The target is CD177, a surface glycoprotein of neutrophils. The site is a face of β-strands and adjoining loops, where hydrophobic side chains lie among threonines and charged residues.

Target sequence: LLAFLGVTFLLPDVQTLYCQWGTVEVVKNVSELPYEWTNSQTTCETGEGCRETAILIKNGPQVTLLLSKGCTMEKDQEATVTEHRAGPGLSIISYTRVCRHGFFCNDLSTTDRLSGLPTATGANPECWRGQGRGTWREEDRTE

Starting minibinder: QDKERRRRILKALYEIYQEMKKSSGSDSPEVDKQILKLMSKAAKRLLGEAFSPEEMLEIFRKLAQ

Predicted complex (target, then binder):
């Protein structure tokens, strides 16, 4: 043990993270939101961080989630969520993050974090959001 | 009307592509390819059209003009 610690302290201190890994591609009805998923895990190479990227498509009552997680050499990037309205009843949410603050930090696992939990106002709002039915950026108790 | 819906969807995907590239802070070809793969999957789901990442890029280039 002490020999291993001695060797470690003599070498450059390099970070090796475990990250979530995998893809999700699912189609759901808005009544099934919030949707939760799990991903596999992997050991990243020295210096890599954890990446997660997702697209949530709401097309009327249908919601499609496209998500990818893995390792990356890119710089850390705070969680960034944007929403694009592409027509009546059609919205697309994009999400991306790169993190190095801990093992498995790319831990997006629920649609609640993509859209918040907005209060729906009739049939027109982005109804993929859970309790409250507000804008995409509101959170609620379903976490 | 189907043509207009297609145009709006492709324009929205182009805007998302631009935002993801901007947020990455990177001009890396690997990052660009990963984003284009997502755009290709989104186009398949929204339009029923199977575009390669390269074809998606060409479509986006035309939209940028």
């Amino acid at each position: 043990l002490l020999a291993f610690l001695g060797v470690t302290f003599l070498l450059p201190d390099v970070q090796t993270l475990y990250c979530q890994w995998g893809t999700v591609e699912v189609v759901k009805n808005v009544s099934e939101l919030p949707y939760e998923w799990t991903n596999s895990q992997t050991t990243c190479e020295t210096g890599e961080g954890c990446r997660e990227t997702a697209i949530l498509i709401k097309n009327g009552p249908q919601v499609t989630l496209l998500l990818s997680k893995g390792c990356t050499m890119e710089k850390d990037q705070e969680a960034t969520v944007t929403e694009h309205r592409a027509g009546p009843g059609l919205s697309i949410i994009s999400y991306t993050r790169v993190c190095r603050h801990g093992f498995f930090c790319n831990d997006l696992s629920t649609t609640d974090r993509l859209s918040g939990l907005p209060t729906a106002t009739g049939a027109n709002p982005e109804c993929w959001r859970g309790q409250g039915r507000g804008t995409w950026r509101e959170e609620d108790r379903t976490e | 009307q189907d043509k207009e819906r297609r145009r709006r969807i492709l324009k929205a995907l182009y805007e998302i592509y631009q935002e993801m590239k901007k947020s990455s802070g990177s001009d890396s070809p690997e990052v660009d390819k990963q984003i284009l793969k997502l755009m290709s999957k989104a186009a398949k789901r929204l339009l029923g059209e199977a575009f390669s990442p390269e074809e998606m890029l060409e479509i986006f280039r035309k939209l940028a003009q």

The 65-residue binder meets this face with two helices and the loop between them. All structures and outcomes here are computed predictions, not experimental observations. Each trial makes replacements in the template, the best binder so far.

## Trial 1: Both helices

Q: Binder A12, E15 and E19 in helix 1 only graze the target, while L38 in helix 2 rests on target T53. What follows from A12->M, E15->V, E19->A and L38->G?

A: The variant greatly underperforms the template in silico and has no reliable pose. Glycine may cost both packing and helix stability, but its effect is not isolated.

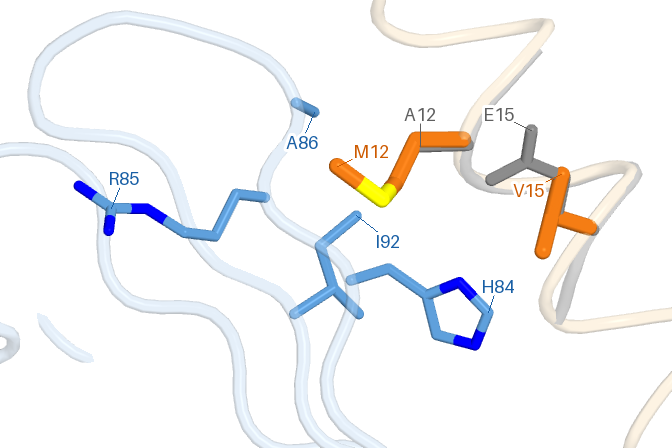
A12->M and E15->V are overlaid on the template's pose near target H84, A86 and I92, with old side chains gray, new ones orange and target residues blue. Here and below, any dashes link polar atoms that lie close in one sampled model; the description keeps to bonds found in a majority of the models.

## Trial 2: Helices and loop

Q: Binder R8 hydrogen-bonds to the target's A86 backbone, and S26 to target E74. Binder S28 has no steady partner, and L46 lies against target I57, L90 and I92. How do R8->K, S26->E, S28->R and L46->F fare?

A: In silico, they underperform by a wide margin, leaving the binder's placement uncertain. Repulsion between the new glutamate and target E74 is one possible contributor.

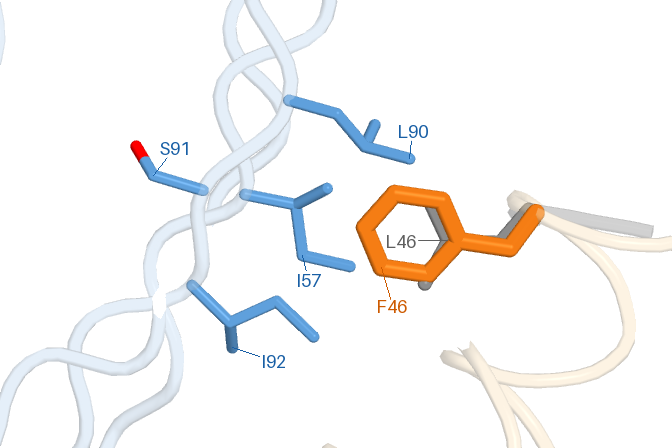
L46->F is shown with target I57, L90, S91 and I92.

## Trial 3: The helix middles

Q: Binder I16 contacts target H84 and I92, and L38 contacts target T53, while E15 and A42 make only glancing contact. What do E15->A, I16->V, L38->K and A42->M do?

A: This set underperforms heavily in silico, and no dependable pose emerges. A partly buried charge at 38 or crowding at 42 could be responsible.

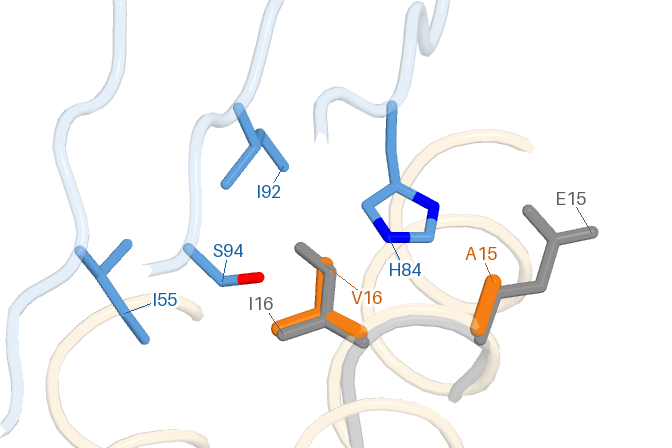
I16->V and E15->A are overlaid on the template's pose beside target I55, H84 and I92.

## Trial 4: Position 12

Q: Binder A12 just brushes target H84, A86 and I92. What is the effect of A12->I?

A: The variant roughly matches the template in silico and is not kept. Isoleucine settles against all three residues, so added contact alone does not explain the result.

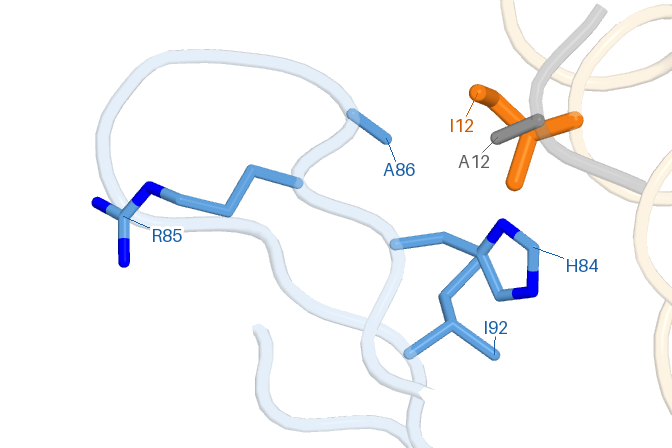
A12->I appears with target H84, R85, A86 and I92.

## Trial 5: Position 45

Q: In helix 2, binder R45 lies against target E25 and T64, forming a salt bridge with the glutamate. How does R45->H compare?

A: It outperforms the template in silico and is carried forward. Histidine keeps both packing partners and exchanges the salt bridge for a hydrogen bond to E25. Its compact ring may be less costly to hold in place than a long, flexible arginine.

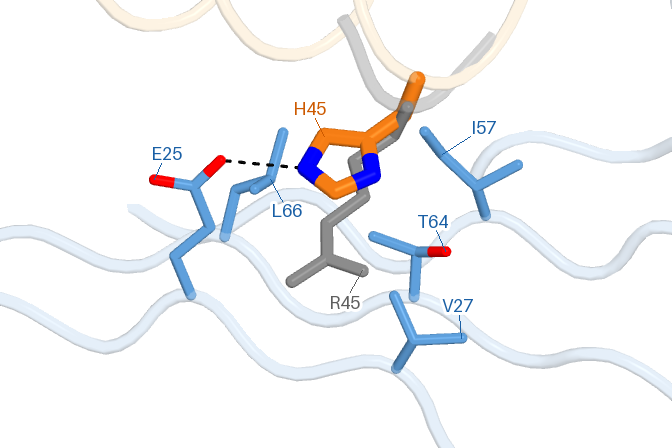
R45->H is shown among target E25, V27, T64 and L66.

## Trial 6: Helix 1 and position 42

Q: Binder I16 touches target H84, I92 and S94, and M20 touches target T53, I55 and S94. The backbone of binder S23 hydrogen-bonds to target Q77, while A42 grazes target I57 and L66. What comes of I16->V, M20->L, S23->A and A42->G?

A: Together they outperform in silico, giving a new template. V16 meets target I55, H84 and I92, and L20 meets T53, S94 and T96. A23 keeps the backbone bond and adds packing against target T80, while G42 remains marginal. Elsewhere, binder A12, E19 and S26 gain contacts, and E15 and L46 each lose one. More compact side chains may let the helices settle differently, though no single replacement can be credited.

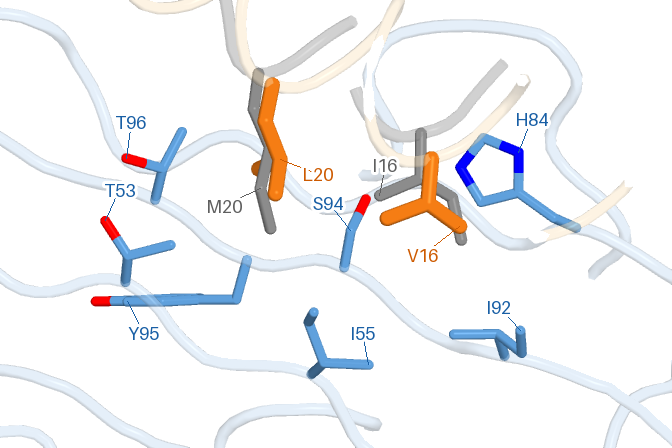
M20->L and I16->V appear with target T53, I55, H84, I92, S94 and T96.

## Trial 7: Position 19

Q: Binder E19 hydrogen-bonds to target T82 and leans on T82 and H84. What happens with the shorter acid, E19->D?

A: Performance in silico is about level, and glutamate stays. Aspartate packs against target H84 and hydrogen-bonds to it, so one polar link seems to substitute for another.

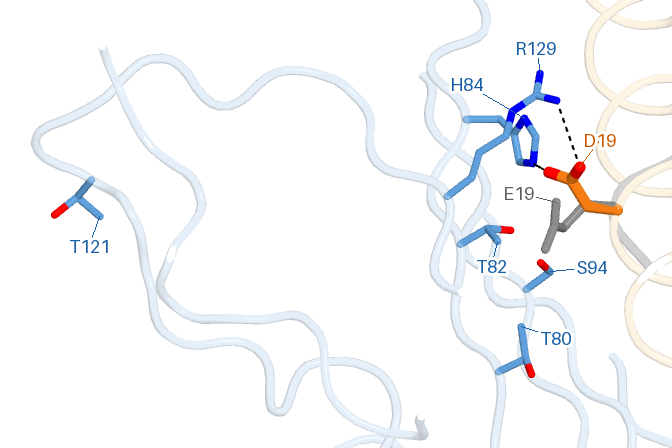
E19->D is shown near target T80, T82, H84 and S94.

## Trial 8: Position 12 again

Q: Binder A12 now rests on target A86. What does A12->I do in this setting?

A: This time it outperforms the template in silico and is kept. Isoleucine spans target H84, R85, A86, L90, S91 and I92, although binder I9, V16 and L38 shed some packing. Since the same replacement is neutral in trial 4, the intervening changes probably position helix 1 to use its branched, hydrophobic side chain.

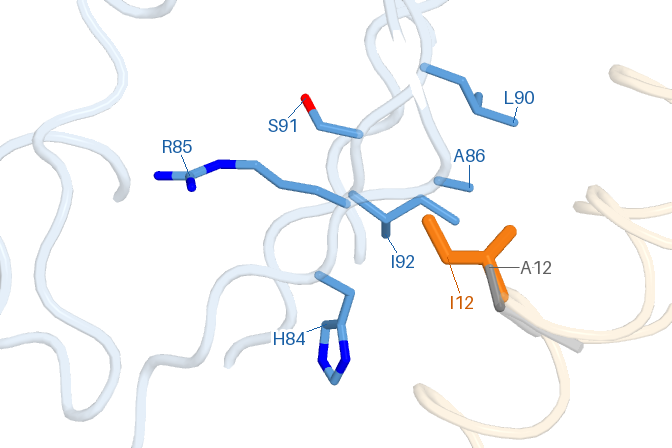
A12->I appears among target H84, R85, A86, L90, S91 and I92.

## Trial 9: Leucine at 19

Q: Binder E19 still touches target H84 and hydrogen-bonds to T82. How does E19->L fare?

A: It underperforms sharply in silico, with no trustworthy pose. Leucine's side chain cannot hydrogen-bond, and the tolerance for aspartate suggests that this spot needs a polar, perhaps acidic, group.

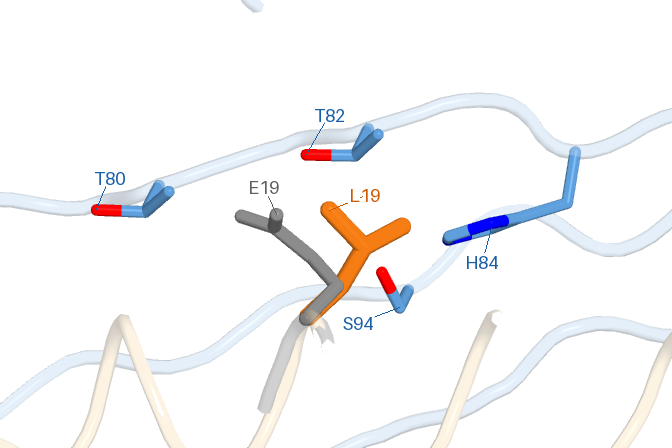
E19->L is overlaid on the template's pose near target T80, T82 and H84.

## Trial 10: Aromatics and a threonine

Q: Binder I12 covers the patch around target A86, V31 touches target E74, L38 meets target T53 and L66, and H45 bonds to target E25. What results from I12->Y, V31->T, L38->F and H45->F?

A: The combination strongly underperforms in silico. Y12 hydrogen-bonds to the target's R85 backbone but leaves L90, S91 and I92, and T31 has no steady partner. Both phenylalanines find hydrophobic neighbors, yet the bonds from binder positions 45 and 19 to target E25 and T82 disappear. The bulky rings may shift the helices.

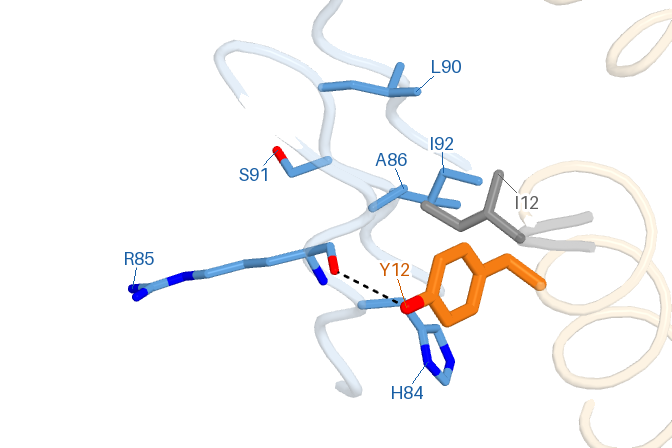
I12->Y is shown with target H84, R85, A86, L90 and I92.

## Trial 11: Position 20

Q: In helix 1, binder L20 sits on target T53, S94 and T96. What does L20->Y bring?

A: In silico, it underperforms by a large margin. Tyrosine keeps those partners and hydrogen-bonds to the backbone of target A54 and Y95, but binder I12 loses some packing and E19 loses its bond to target T82. Accommodating the ring apparently disturbs the rest of the helix's fit.

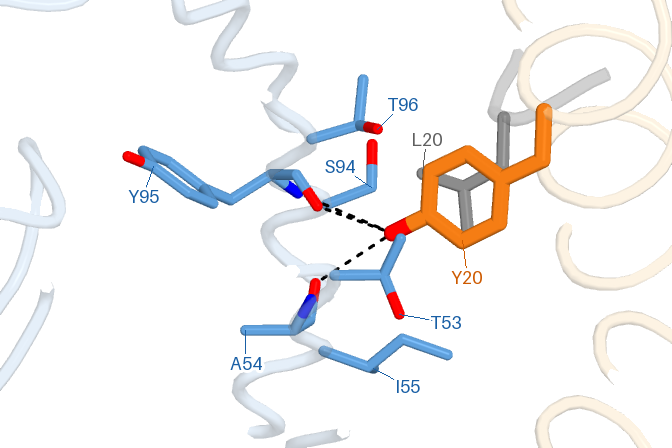
L20->Y appears with target T53, A54, S94, Y95 and T96.

## Trial 12: Charges on helix 1

Q: Binder R5, R8 and E15 only skim the target, whereas I12 nestles among target H84, A86, L90, I92 and their neighbors. How do R5->E, R8->K, I12->E and E15->R compare?

A: They greatly underperform the template in silico. E12 retains only target A86, E5 and K8 make no lasting contact, and R15 grazes target H84. Placing a charge on a largely hydrophobic patch is a plausible cause, though not an isolated one.

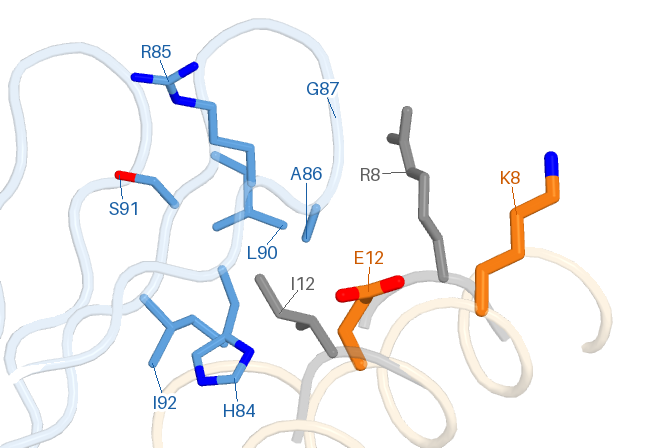
I12->E and R8->K are shown near target H84, A86, G87, L90 and I92.

## Trial 13: Position 38

Q: In helix 2, binder L38 presses against target T53 and L66. What is the result of L38->V?

A: Valine underperforms severely in silico. It only brushes target I55 and L66, and binder I12 also loses part of its packing. Hydrophobic character seems insufficient here without leucine's reach.

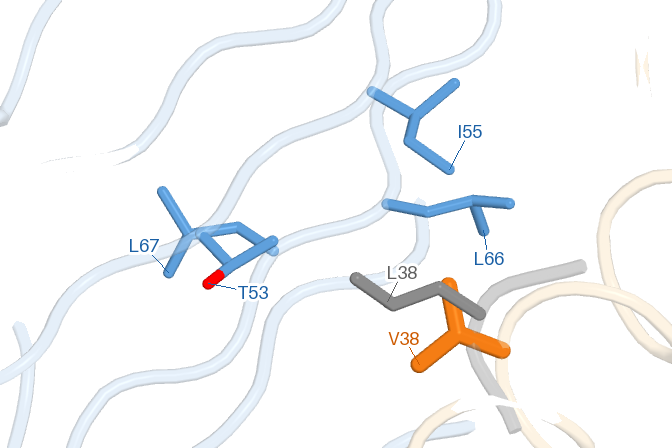
L38->V appears with target T53, I55, L66 and L67.

## Trial 14: Loop and helix 2

Q: Binder S26, Q34 and H45 hydrogen-bond to target E74, R51 and E25, respectively, and G42 lies close to target I57 and L66. What follows from S26->T, Q34->F, G42->R and H45->R?

A: The variant underperforms heavily in silico and cannot be placed with confidence. Phenylalanine cannot supply glutamine's hydrogen bond, and arginine at 42 may crowd a hydrophobic surface. Either could contribute.

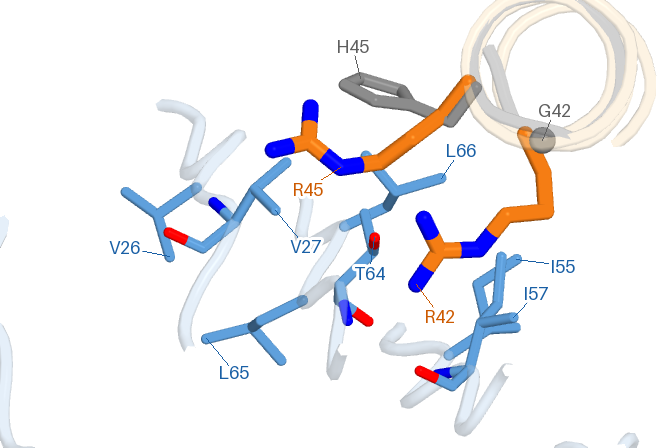
H45->R and G42->R are overlaid on the template's pose by target V27, I57, T64 and L66.

## Trial 15: Positions 5, 15, 34 and 46

Q: Binder R5 and E15 hardly reach the target, Q34 bonds to target R51, and L46 rests on target I57 and N59. What do R5->I, E15->M, Q34->H and L46->V do?

A: In silico they underperform by far, yielding no reliable pose. An altered polar group at 34 or shorter reach at 46 might matter, but there are no contacts to settle the question.

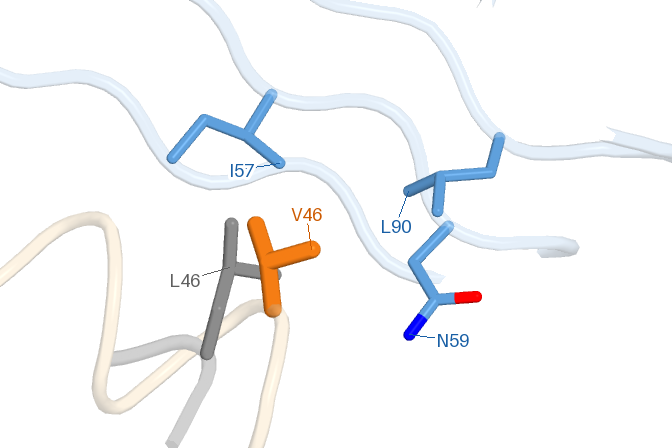
L46->V is shown beside target I57, N59 and L90.

## Trial 16: Position 19 again

Q: With I12 now in the binder, E19 still bonds to target T82 and touches H84. How does E19->D fare here?

A: Again it runs about even with the template in silico and is not adopted. The hydrogen bond moves to target H84, supporting the idea that either acid can serve.

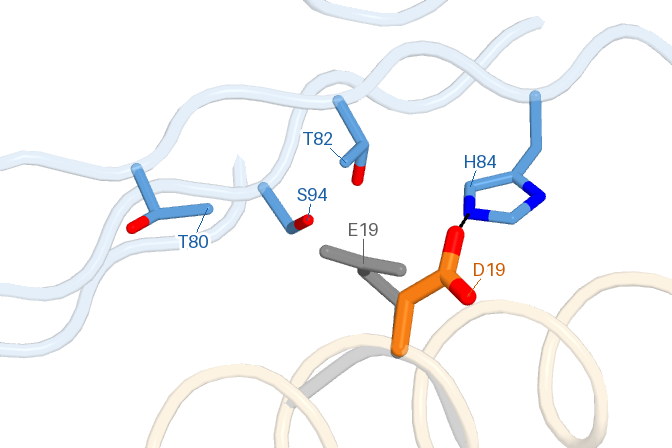
E19->D appears with target T80, T82, H84 and S94.

## Trial 17: Along helix 2

Q: Binder L38 and K41 both contact target L66, K44 forms a salt bridge with target E25, and L46 meets target I57 and N59. What comes of L38->S, K41->Q, K44->R and L46->P?

A: The set underperforms steeply in silico, and its pose is unresolved. Two hydrophobic leucines are gone and proline can distort a helix, so packing and shape may both suffer.

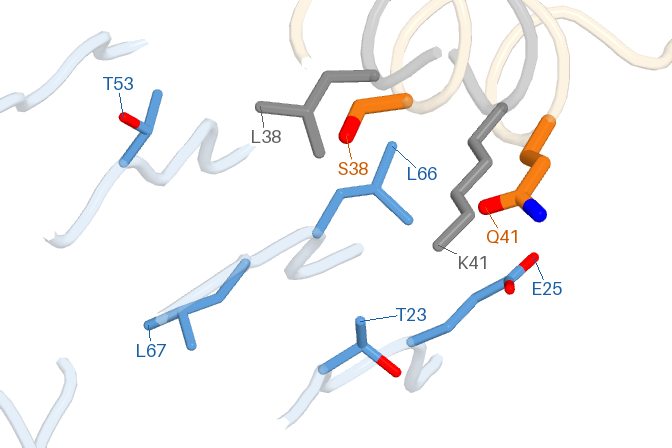
L38->S and K41->Q are overlaid on the template's pose near target E25, T53 and L66.

## Trial 18: Position 31

Q: Early in helix 2, binder V31 leans on target E74. What does V31->T do alone?

A: It is on a par with the template in silico, so valine remains. The similarly shaped threonine hydrogen-bonds to target E74, as does binder S28. These bonds may merely replace ones otherwise made with water.

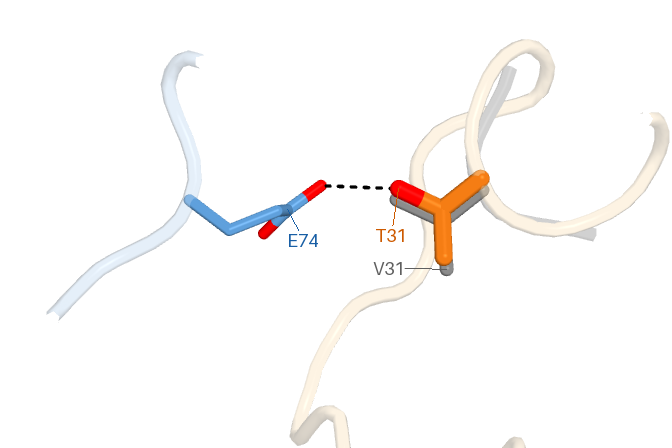
V31->T is shown with target E74.

## What the target wants

The best design is the template from trial 8, which far outperforms the start in silico. It carries A12->I, I16->V, M20->L, S23->A, A42->G and R45->H.

Final sequence: QDKERRRRILKILYEVYQELKKASGSDSPEVDKQILKLMSKGAKHLLGEAFSPEEMLEIFRKLAQ

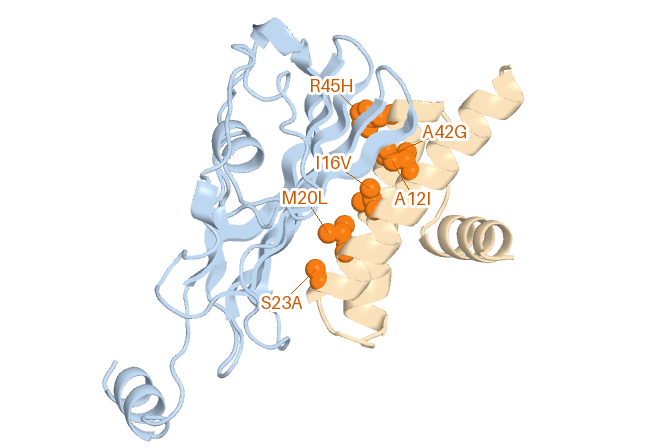
The final complex shows the target in pale blue and the binder in pale orange, with side chains that differ from the start as orange spheres.

On helix 1, the predictions favor compact aliphatic side chains: V16 against target H84 and I92, L20 against target T53, S94 and T96, and A23 against target T80. In that setting, they favor isoleucine at 12 for the patch around target A86 and L90. On helix 2, they favor leucine at 38, reaching target T53 and L66, while binder M39 and L46 cover target I55 and I57.

Around this packing, the predictions favor an acid at binder position 19 for target T82 or H84, and histidine over arginine at 45 for target E25. Binder S26, Q34 and K44 add modelled polar links to target E74, R51 and E25, though none is tested alone. Position 31 accepts valine or threonine.

The clearest replacements to avoid are leucine at 19, tyrosine at 20 and valine at 38. Charge at 12 or 38 and bulk at 42 are suspect only from combined replacements. Extra contacts at one position do not ensure better predicted binding, especially when they come at the expense of contacts elsewhere.